# Meeting an HNH Domain: A Nanobody Interface, Swap by Swap

## The target and its site

Our target today is an HNH domain-containing protein from Gammaproteobacteria, possibly one domain of a longer chain. HNH domains are best known from DNA-cutting enzymes.

Target sequence: MAPRNHPAECTLCRKKRLLEFHHLIPRKIHRRTFYRRNFTRKELNIGIWICRFCHKGLHKIYSEMELAKNFHDLERLRKDSKIQRHVTWVKKQKTAEV

The binder is a nanobody, which meets its target through three loops, CDR1, CDR2 and CDR3. Residues are numbered straight along the chain shown, not by an antibody scheme.

Starting binder: QVQLVESGGGLVQAGGSLKVSCAASGRRFGGYEMAWFRQAPGKEREFVSGISFGGITDYADSVKGRFTISRDNTKNTVSLQMDSLKPEDTAVYYCAAGRGVGSLGRYPSELAYWGQGTQVTVSS

Predicted starting complex, target first:
Amino acid sequence: MAPRNHPAECTLCRKKRLLEFHHLIPRKIHRRTFYRRNFTRKELNIGIWICRFCHKGLHKIYSEMELAKNFHDLERLRKDSKIQRHVTWVKKQKTAEV
Amino acid sequence: QVQLVESGGGLVQAGGSLKVSCAASGRRFGGYEMAWFRQAPGKEREFVSGISFGGITDYADSVKGRFTISRDNTKNTVSLQMDSLKPEDTAVYYCAAGRGVGSLGRYPSELAYWGQGTQVTVSS
Repeated sequence: MAPRNHPAECTLCRKKRLLEFHHLIPRKIHRRTFYRRNFTRKELNIGIWICRFCHKGLHKIYSEMELAKNFHDLERLRKDSKIQRHVTWVKKQKTAEV
Repeated sequence: QVQLVESGGGLVQAGGSLKVSCAASGRRFGGYEMAWFRQAPGKEREFVSGISFGGITDYADSVKGRFTISRDNTKNTVSLQMDSLKPEDTAVYYCAAGRGVGSLGRYPSELAYWGQGTQVTVSS
């Protein structure tokens, strides 16, 4: 279930596009014992609003487990070189993904 | 909520080694972002090292290569192995914790829980 109010811009590329909600701990990971035992439901549902190009890029570059373990932190998402190369490419696209 | 208790501080000669540890009580330890800060007299508290719940580590430039942070989720502890110690490392070392989904906790304002500190003194 997505939050009611979201920003106008993609959190990663900053473009004004149609946005999707990205769980910082991806939903498929929520069922894992470690995550069920160590996080509240509210924490598991923390996320960011990003465009489809950026969202597809995250999952192409990193597995859901890697995203949960290493990129649940927004500052690290923004500073990662692989993600930033993709975001730079996304910034050059005029429309949301096909 | 969590309570944090540091241990392992003491007096050591320059060039020596010391391990400080932080025991955490409370639920859901595996989900905490854990960090070490230090404060020397007359100075502001500064970040030393952090470890995410996923095991990502970070270090202040002044301690890189000399300090190693680790965590043990079965014992609810975080540790800082300090090698090649210098007089400039003398400080009270604080363990700190926060719920870090969305943030890594590099700044004191991002960490909700703090220990009372353990003194580390490095003699020349």

The site mixes greasy and charged surface. I25, F34, Y35, F39 and I46 offer hydrophobic contact, and N38, E43, K69, H72, D73, E75 and R76 bring polarity and charge around it. In the starting model, binder F53 in CDR2 sits against I25, F34, Y35, F39 and H72. V101 in CDR3 covers L24, I25, F39 and I46, while R99 forms a salt bridge with E43. CDR1 lies along N38.

The structures are models, and every effect on binding described here comes from a computed interface score, not from an experiment. Each variant is built on the working design, the best so far. If a variant is predicted to bind better, its swaps are kept; if not, we go back.

## N38 and its neighbours

We begin in CDR1 with R28G. This variant is a poorer predicted binder than the working design. R28 rests its side chain against target N38; G28 has no side chain to put there, and the model no longer places the residue with confidence. The likely cost is that lost contact. R28 stays.

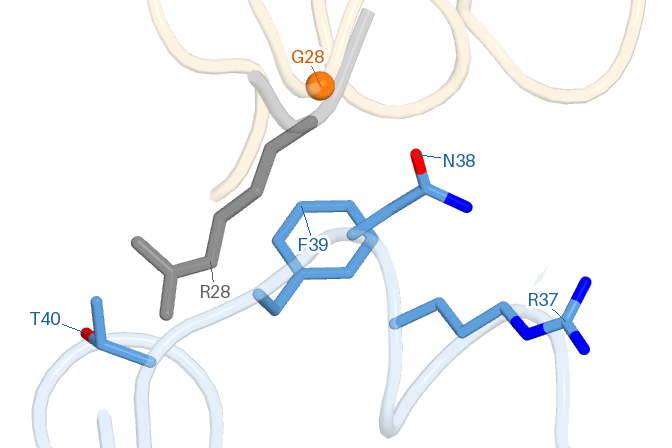
Close-up of R28G near target residues R37, N38, F39 and T40, with the old side chain gray, the new one orange and the target blue. Only one of the repeated predictions is pictured each time, with dashes for its possible hydrogen bonds; the text counts only contacts that most of the models share.

Next comes CDR3, and the swap G102K. As a predicted binder, this variant is about level with the working design. G102 pairs backbone to backbone with target H72, and K102 keeps that hydrogen bond while laying its side chain on L24 and I46. Perhaps the added contact is offset by the cost of holding a long, flexible chain in place. G102 stays.

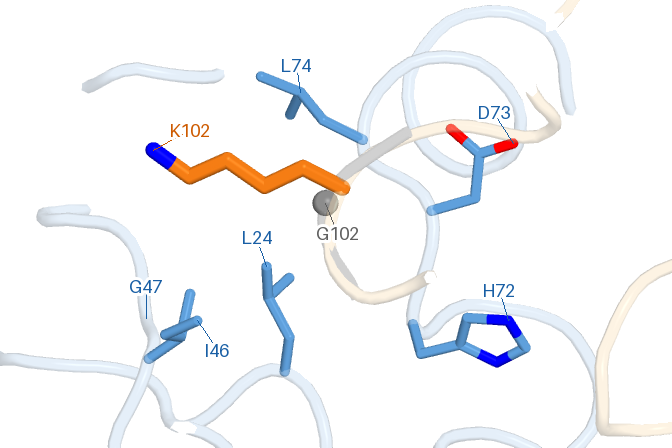
Close-up of G102K with target residues L24, I46, H72, D73 and L74 nearby.

Now three swaps at once: F29I and G31I in CDR1, with G54L in CDR2. Together they make a far poorer predicted binder. In the working design all three positions make only light contact, F29 with N38, G31 with N38 and F39, and G54 with K69, N70 and H72. In the variant none of them has a reliable position. Bulk in place of two glycines may be part of the trouble, but the swaps came together and can't be separated.

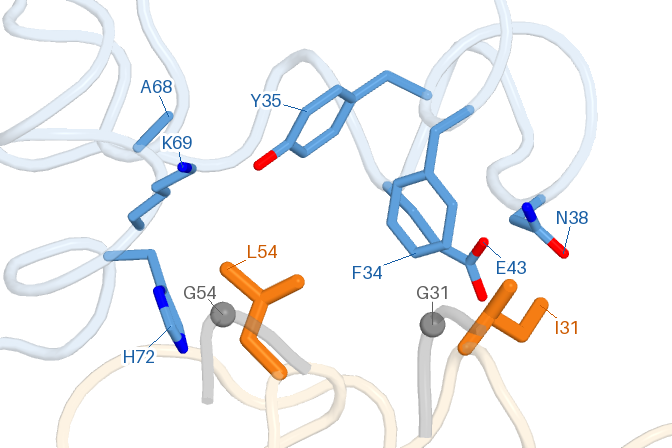
Close-up of G54L and G31I, with target residues including F34, N38, K69 and H72.

Back to CDR1 for G30R, which is also a far poorer predicted binder. The backbone of G30 hydrogen-bonds to target N38. With arginine there, the model is unsure where the residue goes, so we can't say whether that bond survives. A plausible reading is that a large side chain doesn't fit where glycine sat.

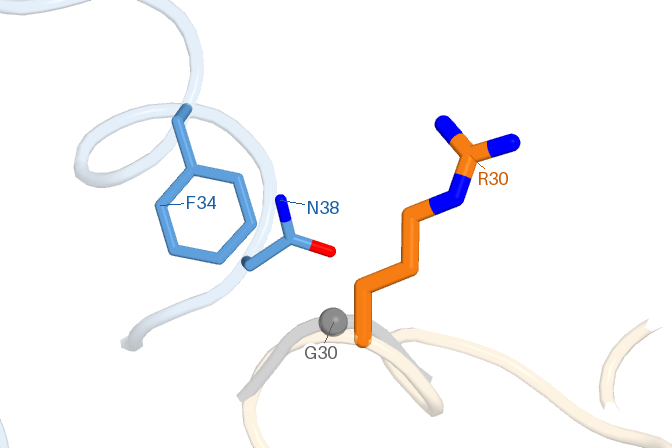
Close-up of G30R beside target residues F34 and N38.

## The patch around F34 and F39

V101I, in CDR3, lengthens a hydrophobic side chain by one carbon. The result is a predicted binder no better and no worse than the working design. I101 keeps V101's contacts with L24, I25, F39 and I46 and adds E43, and R106 elsewhere on the binder picks up a salt bridge with target D73. The contacts alone don't explain why these gains bring no improvement. V101 stays.

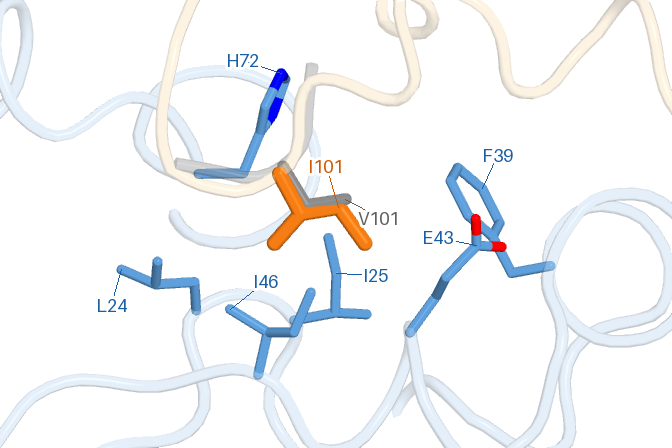
Close-up of V101I among target residues L24, I25, F39, E43, I46 and H72.

In CDR2, consider F53L. It is a far poorer predicted binder than the working design. F53 lies against I25, F34, Y35, F39 and H72, a largely aromatic surface. L53 is hydrophobic too, yet the model can't place it reliably. Leucine is smaller and has no aromatic ring, which probably matters against so many target rings.

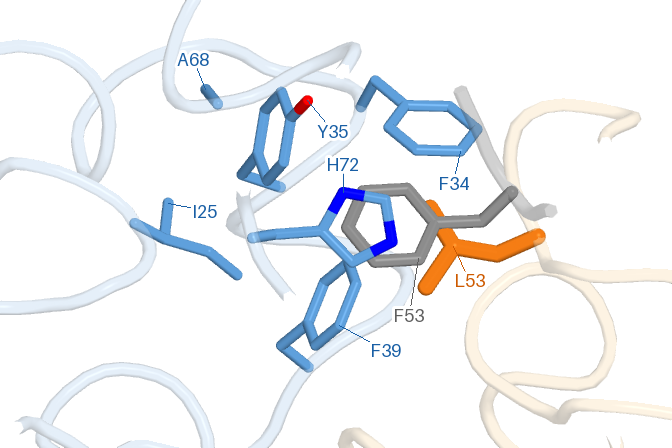
Close-up of F53L against target residues I25, F34, Y35, F39, A68 and H72.

One residue along is G54S, and this variant is a better predicted binder. G54 only grazes K69, N70 and H72. The side chain of S54 hydrogen-bonds to the backbone of K69 and also rests against that residue. A small polar group seems to suit this spot, so S54 joins the working design.

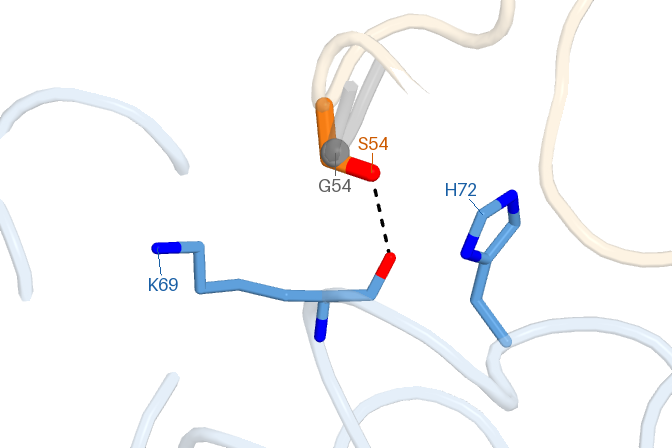
Close-up of G54S with target residues K69 and H72.

With S54 in place, the next variant combines G30Y in CDR1 with S52E and F53L in CDR2. It turns out a far poorer predicted binder. At stake are G30's backbone hydrogen bond to N38, S52's light touch on H72 and R76, and F53's contact with F34, Y35, F39 and H72. None of the three new residues is placed with confidence. Losing the F53 ring may well contribute, as F53L did badly alone, but this variant can't divide the blame.

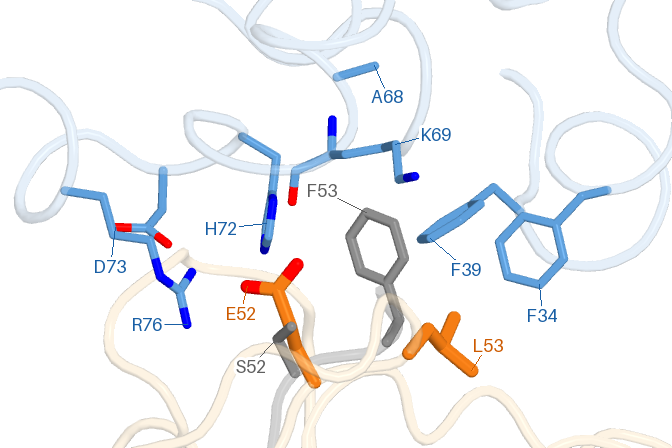
Close-up of F53L and S52E, laid onto the earlier design's pose, with target residues including F34, F39, K69, H72 and R76.

## CDR1 over N38 and F39

G30V tries a smaller side chain at position 30. It is a poorer predicted binder, though not by as wide a margin as G30R. V30 does find contact, with target F34 and N38, but the backbone hydrogen bond from position 30 to N38 is gone, and so is R28's contact with N38. The new hydrophobic touch apparently doesn't make up for those losses. G30 stays.

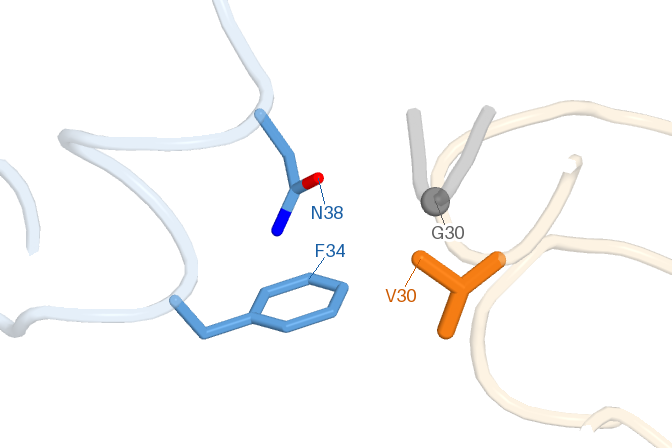
Close-up of G30V beside target residues F34 and N38.

Its neighbour gets G31F, a far poorer predicted binder. G31 barely meets N38 and F39, and the model gives F31 no dependable position. Phenylalanine is probably too large for a place that glycine fills with so little contact. G31 stays.

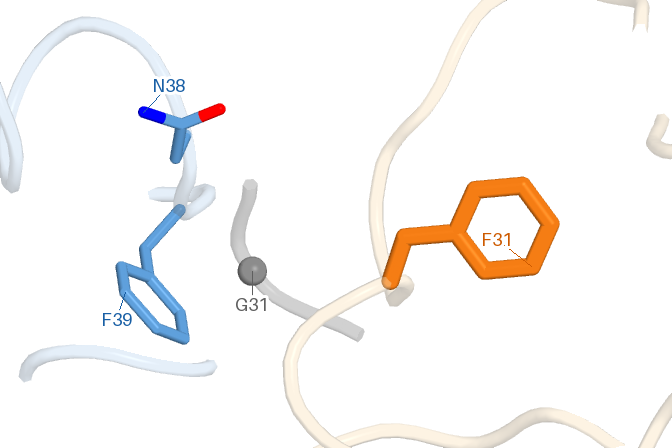
Close-up of G31F, laid onto the earlier design's pose, near target residues N38 and F39.

## The D73 to R76 stretch

In CDR3, the swap is L104N, and it gives a better predicted binder. L104 leans on target E75; N104 instead hydrogen-bonds to D73, although V101 gives up its contact with L24. Next to acidic residues, a polar side chain is likely more at home than a greasy one. N104 is carried forward alongside S54.

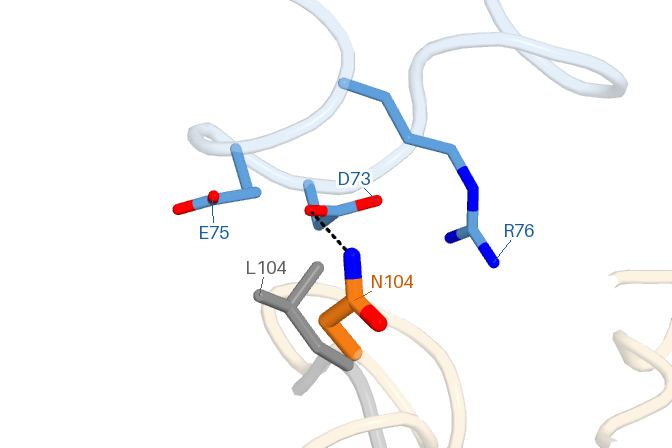
Close-up of L104N with target residues D73, E75 and R76.

Three swaps follow: E33K in CDR1, with G102A and N104S in CDR3. The combined variant is a better predicted binder. E33 gives up a hydrogen bond to H72 and a salt bridge with R76, and K33 only brushes H72. A102 trades the backbone pairing with H72 for one with L74, which its side chain also touches. S104 loses the hydrogen bond to D73 but sits against E75, and V101 gains contact with E43. Perhaps the new CDR3 contacts outweigh what position 33 gives up, but no single swap can claim the gain. All three are kept, so the working design now has K33, S54, A102 and S104.

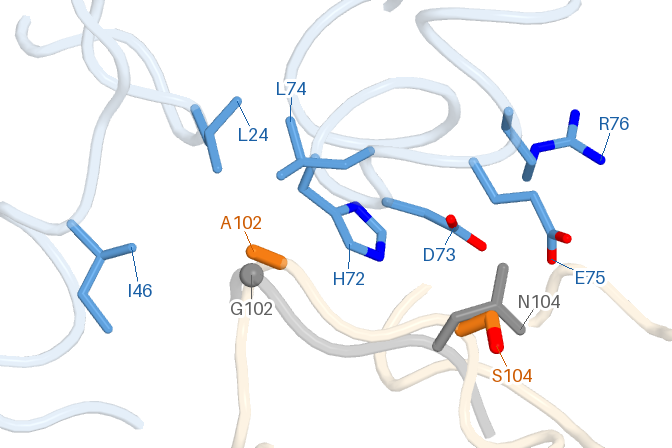
Close-up of G102A and N104S, with target residues including H72, D73, L74, E75 and R76.

## Across the whole footprint

R28G returns, now with D58E in CDR2 and G98V in CDR3. This variant is about as good a predicted binder as the working design. G28 has no steady contact in place of R28's hold on N38, and position 98 has none before or after. E58 forms a salt bridge with R76 but sits near D73, which carries the same charge. K33 gains a salt bridge with D73, V101 regains L24, and A102 pairs with the backbone of H72. Against that, F53 loses I25, V101 loses E43, and A102 loses its side-chain contact with L74. Gains and losses may simply cancel. Nothing is carried forward.

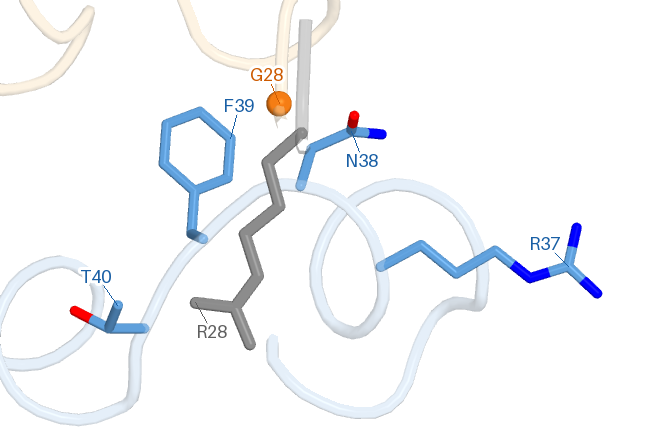
Close-up of R28G near target residues R37, N38, F39 and T40.

R28Y puts an aromatic ring at the same position, and the variant is a far poorer predicted binder. Y28 merely skims N38, where R28 makes solid contact. G30 also loses its backbone hydrogen bond to N38, F53 its contact with I25, and R99 its packing on E43. Tyrosine, bulky and uncharged, seems a poor stand-in for arginine here.

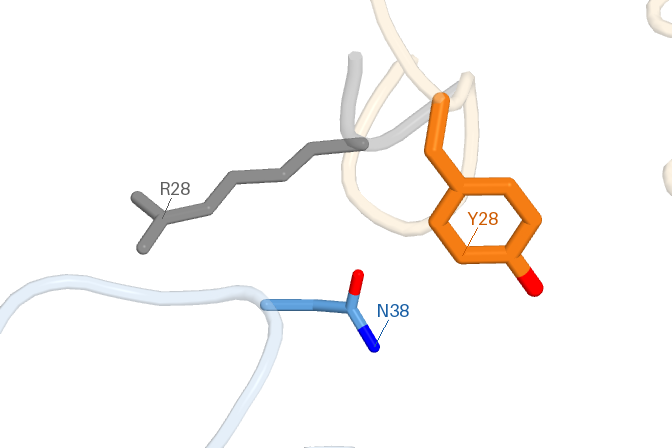
Close-up of R28Y beside target residue N38, with the old binder laid onto the new pose.

D58E on its own leaves the design an equally good predicted binder. D58 has no steady target contact, and E58 ends up near D73. R99 loses its packing on E43 and A102 its packing on L74. Both side chains are acidic, so the swap changes length but not charge, which may be why so little changes overall. D58 stays.

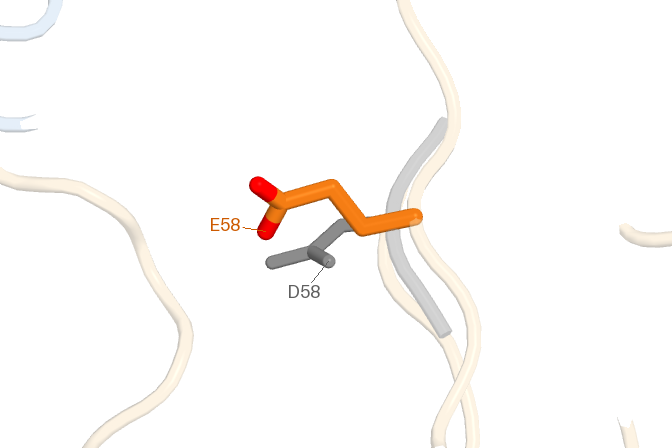
Close-up of D58E, with no target residue near enough to be drawn.

The next variant joins R28G and K33S in CDR1 with G55D in CDR2, and it is a far poorer predicted binder. G28 hardly reaches N38, S33 lacks even K33's light touch on H72, and position 55 has no steady contact either way. V101 gains a backbone hydrogen bond to H72, but G30 loses its own to N38, and R99 no longer packs on E43. The weakened hold on N38 is a likely factor, though the swaps can't be told apart.

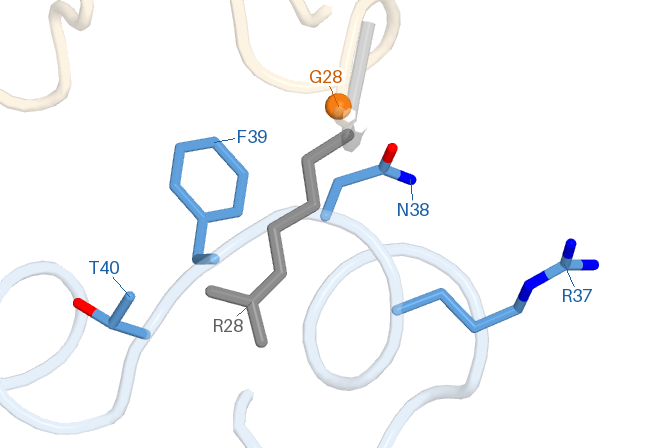
Close-up of R28G near target residues R37, N38, F39 and T40.

Now S52K and F53Y in CDR2, with A102V in CDR3. The trio is a far poorer predicted binder, and the binder shifts on the target. K52 and Y53 have no steady contact, so the whole F53 footprint on I25, F34, Y35, F39 and H72 disappears. V102 moves onto I25, F39 and H72, giving up L74. Y32 reaches E43 and R99 touches F39, but R28 and G30 lose N38, and S54 loses its hydrogen bond to K69. Tyrosine's added polarity may suit the greasy patch less well, but the swaps came as a set.

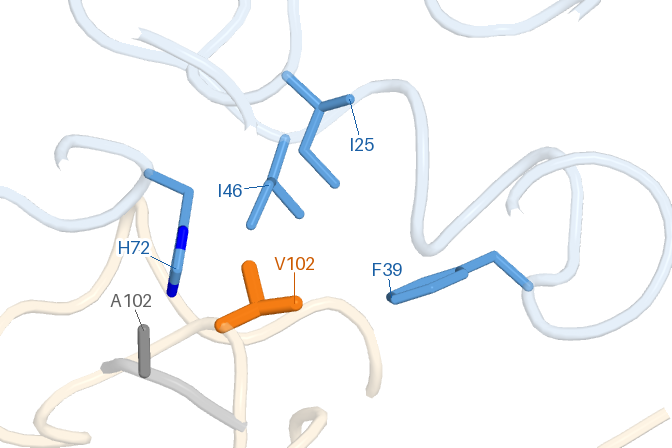
Close-up of A102V near target residues I25, F39, I46 and H72, with the old binder laid onto the new pose.

Finally, V101N in CDR3 is a far poorer predicted binder. V101 covers I25, F39, E43 and I46, while N101 touches L24 and H72 instead. A102 loses both its backbone pairing and its packing with L74, and S104 loses E75. A polar side chain is probably a poor match for this largely hydrophobic surface.

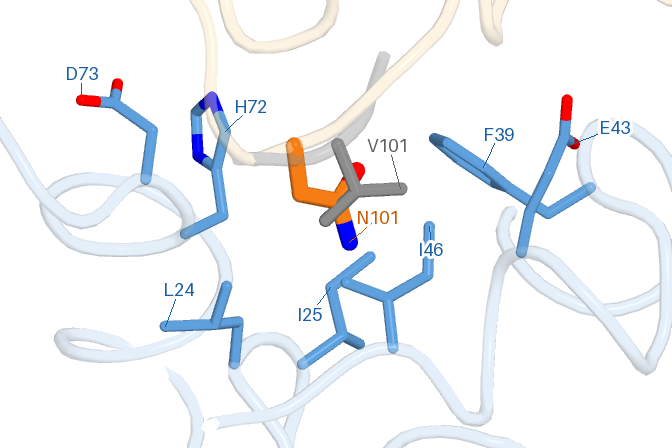
Close-up of V101N with target residues including L24, I25, F39, E43, I46 and H72.

## The design we end with

The best design overall is therefore the working design with E33K, G54S, G102A and L104S relative to the start. It is a far better predicted binder than the starting nanobody, and its interface is modelled with confidence.

Final binder: QVQLVESGGGLVQAGGSLKVSCAASGRRFGGYKMAWFRQAPGKEREFVSGISFSGITDYADSVKGRFTISRDNTKNTVSLQMDSLKPEDTAVYYCAAGRGVASSGRYPSELAYWGQGTQVTVSS

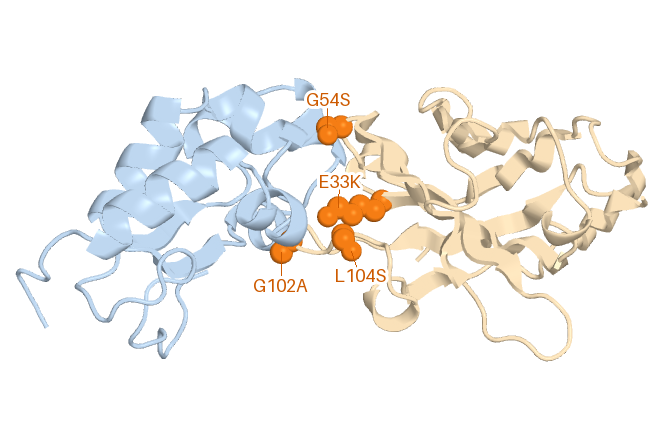
The whole final complex, with the target pale blue, the binder pale orange and the side chains that differ from the start shown as orange spheres.

## What this target wants from a binder

The predictions favor an aromatic, nonpolar side chain at position 53, set against I25, F34, Y35, F39 and H72. Leucine fails there alone; tyrosine fails only in company, so the case against it is weaker.

At 101, they favor a branched hydrophobic residue. Valine and isoleucine score alike, and asparagine does badly.

Around N38, they favor glycine at 30 and 31. Every larger residue tried at either position comes out behind, though some only in combinations. Arginine is the safest choice at 28, with tyrosine clearly worse. Glycine there is less settled: it loses ground alone in the starting design, yet holds level in one later combination.

R99 is never swapped, but its salt bridge with E43 and hydrogen bond to the backbone of N38 make it worth keeping.

At 54, a small polar serine that can reach the backbone of K69 is favored. At 104, near D73 and E75, asparagine beats leucine, and serine holds its place in a winning combination. Alanine at 102 and lysine at 33 arrive in that same combination, so their separate worth stays open.

What to avoid, then, is bulk where CDR1 runs close to N38, and polar side chains facing the hydrophobic patch.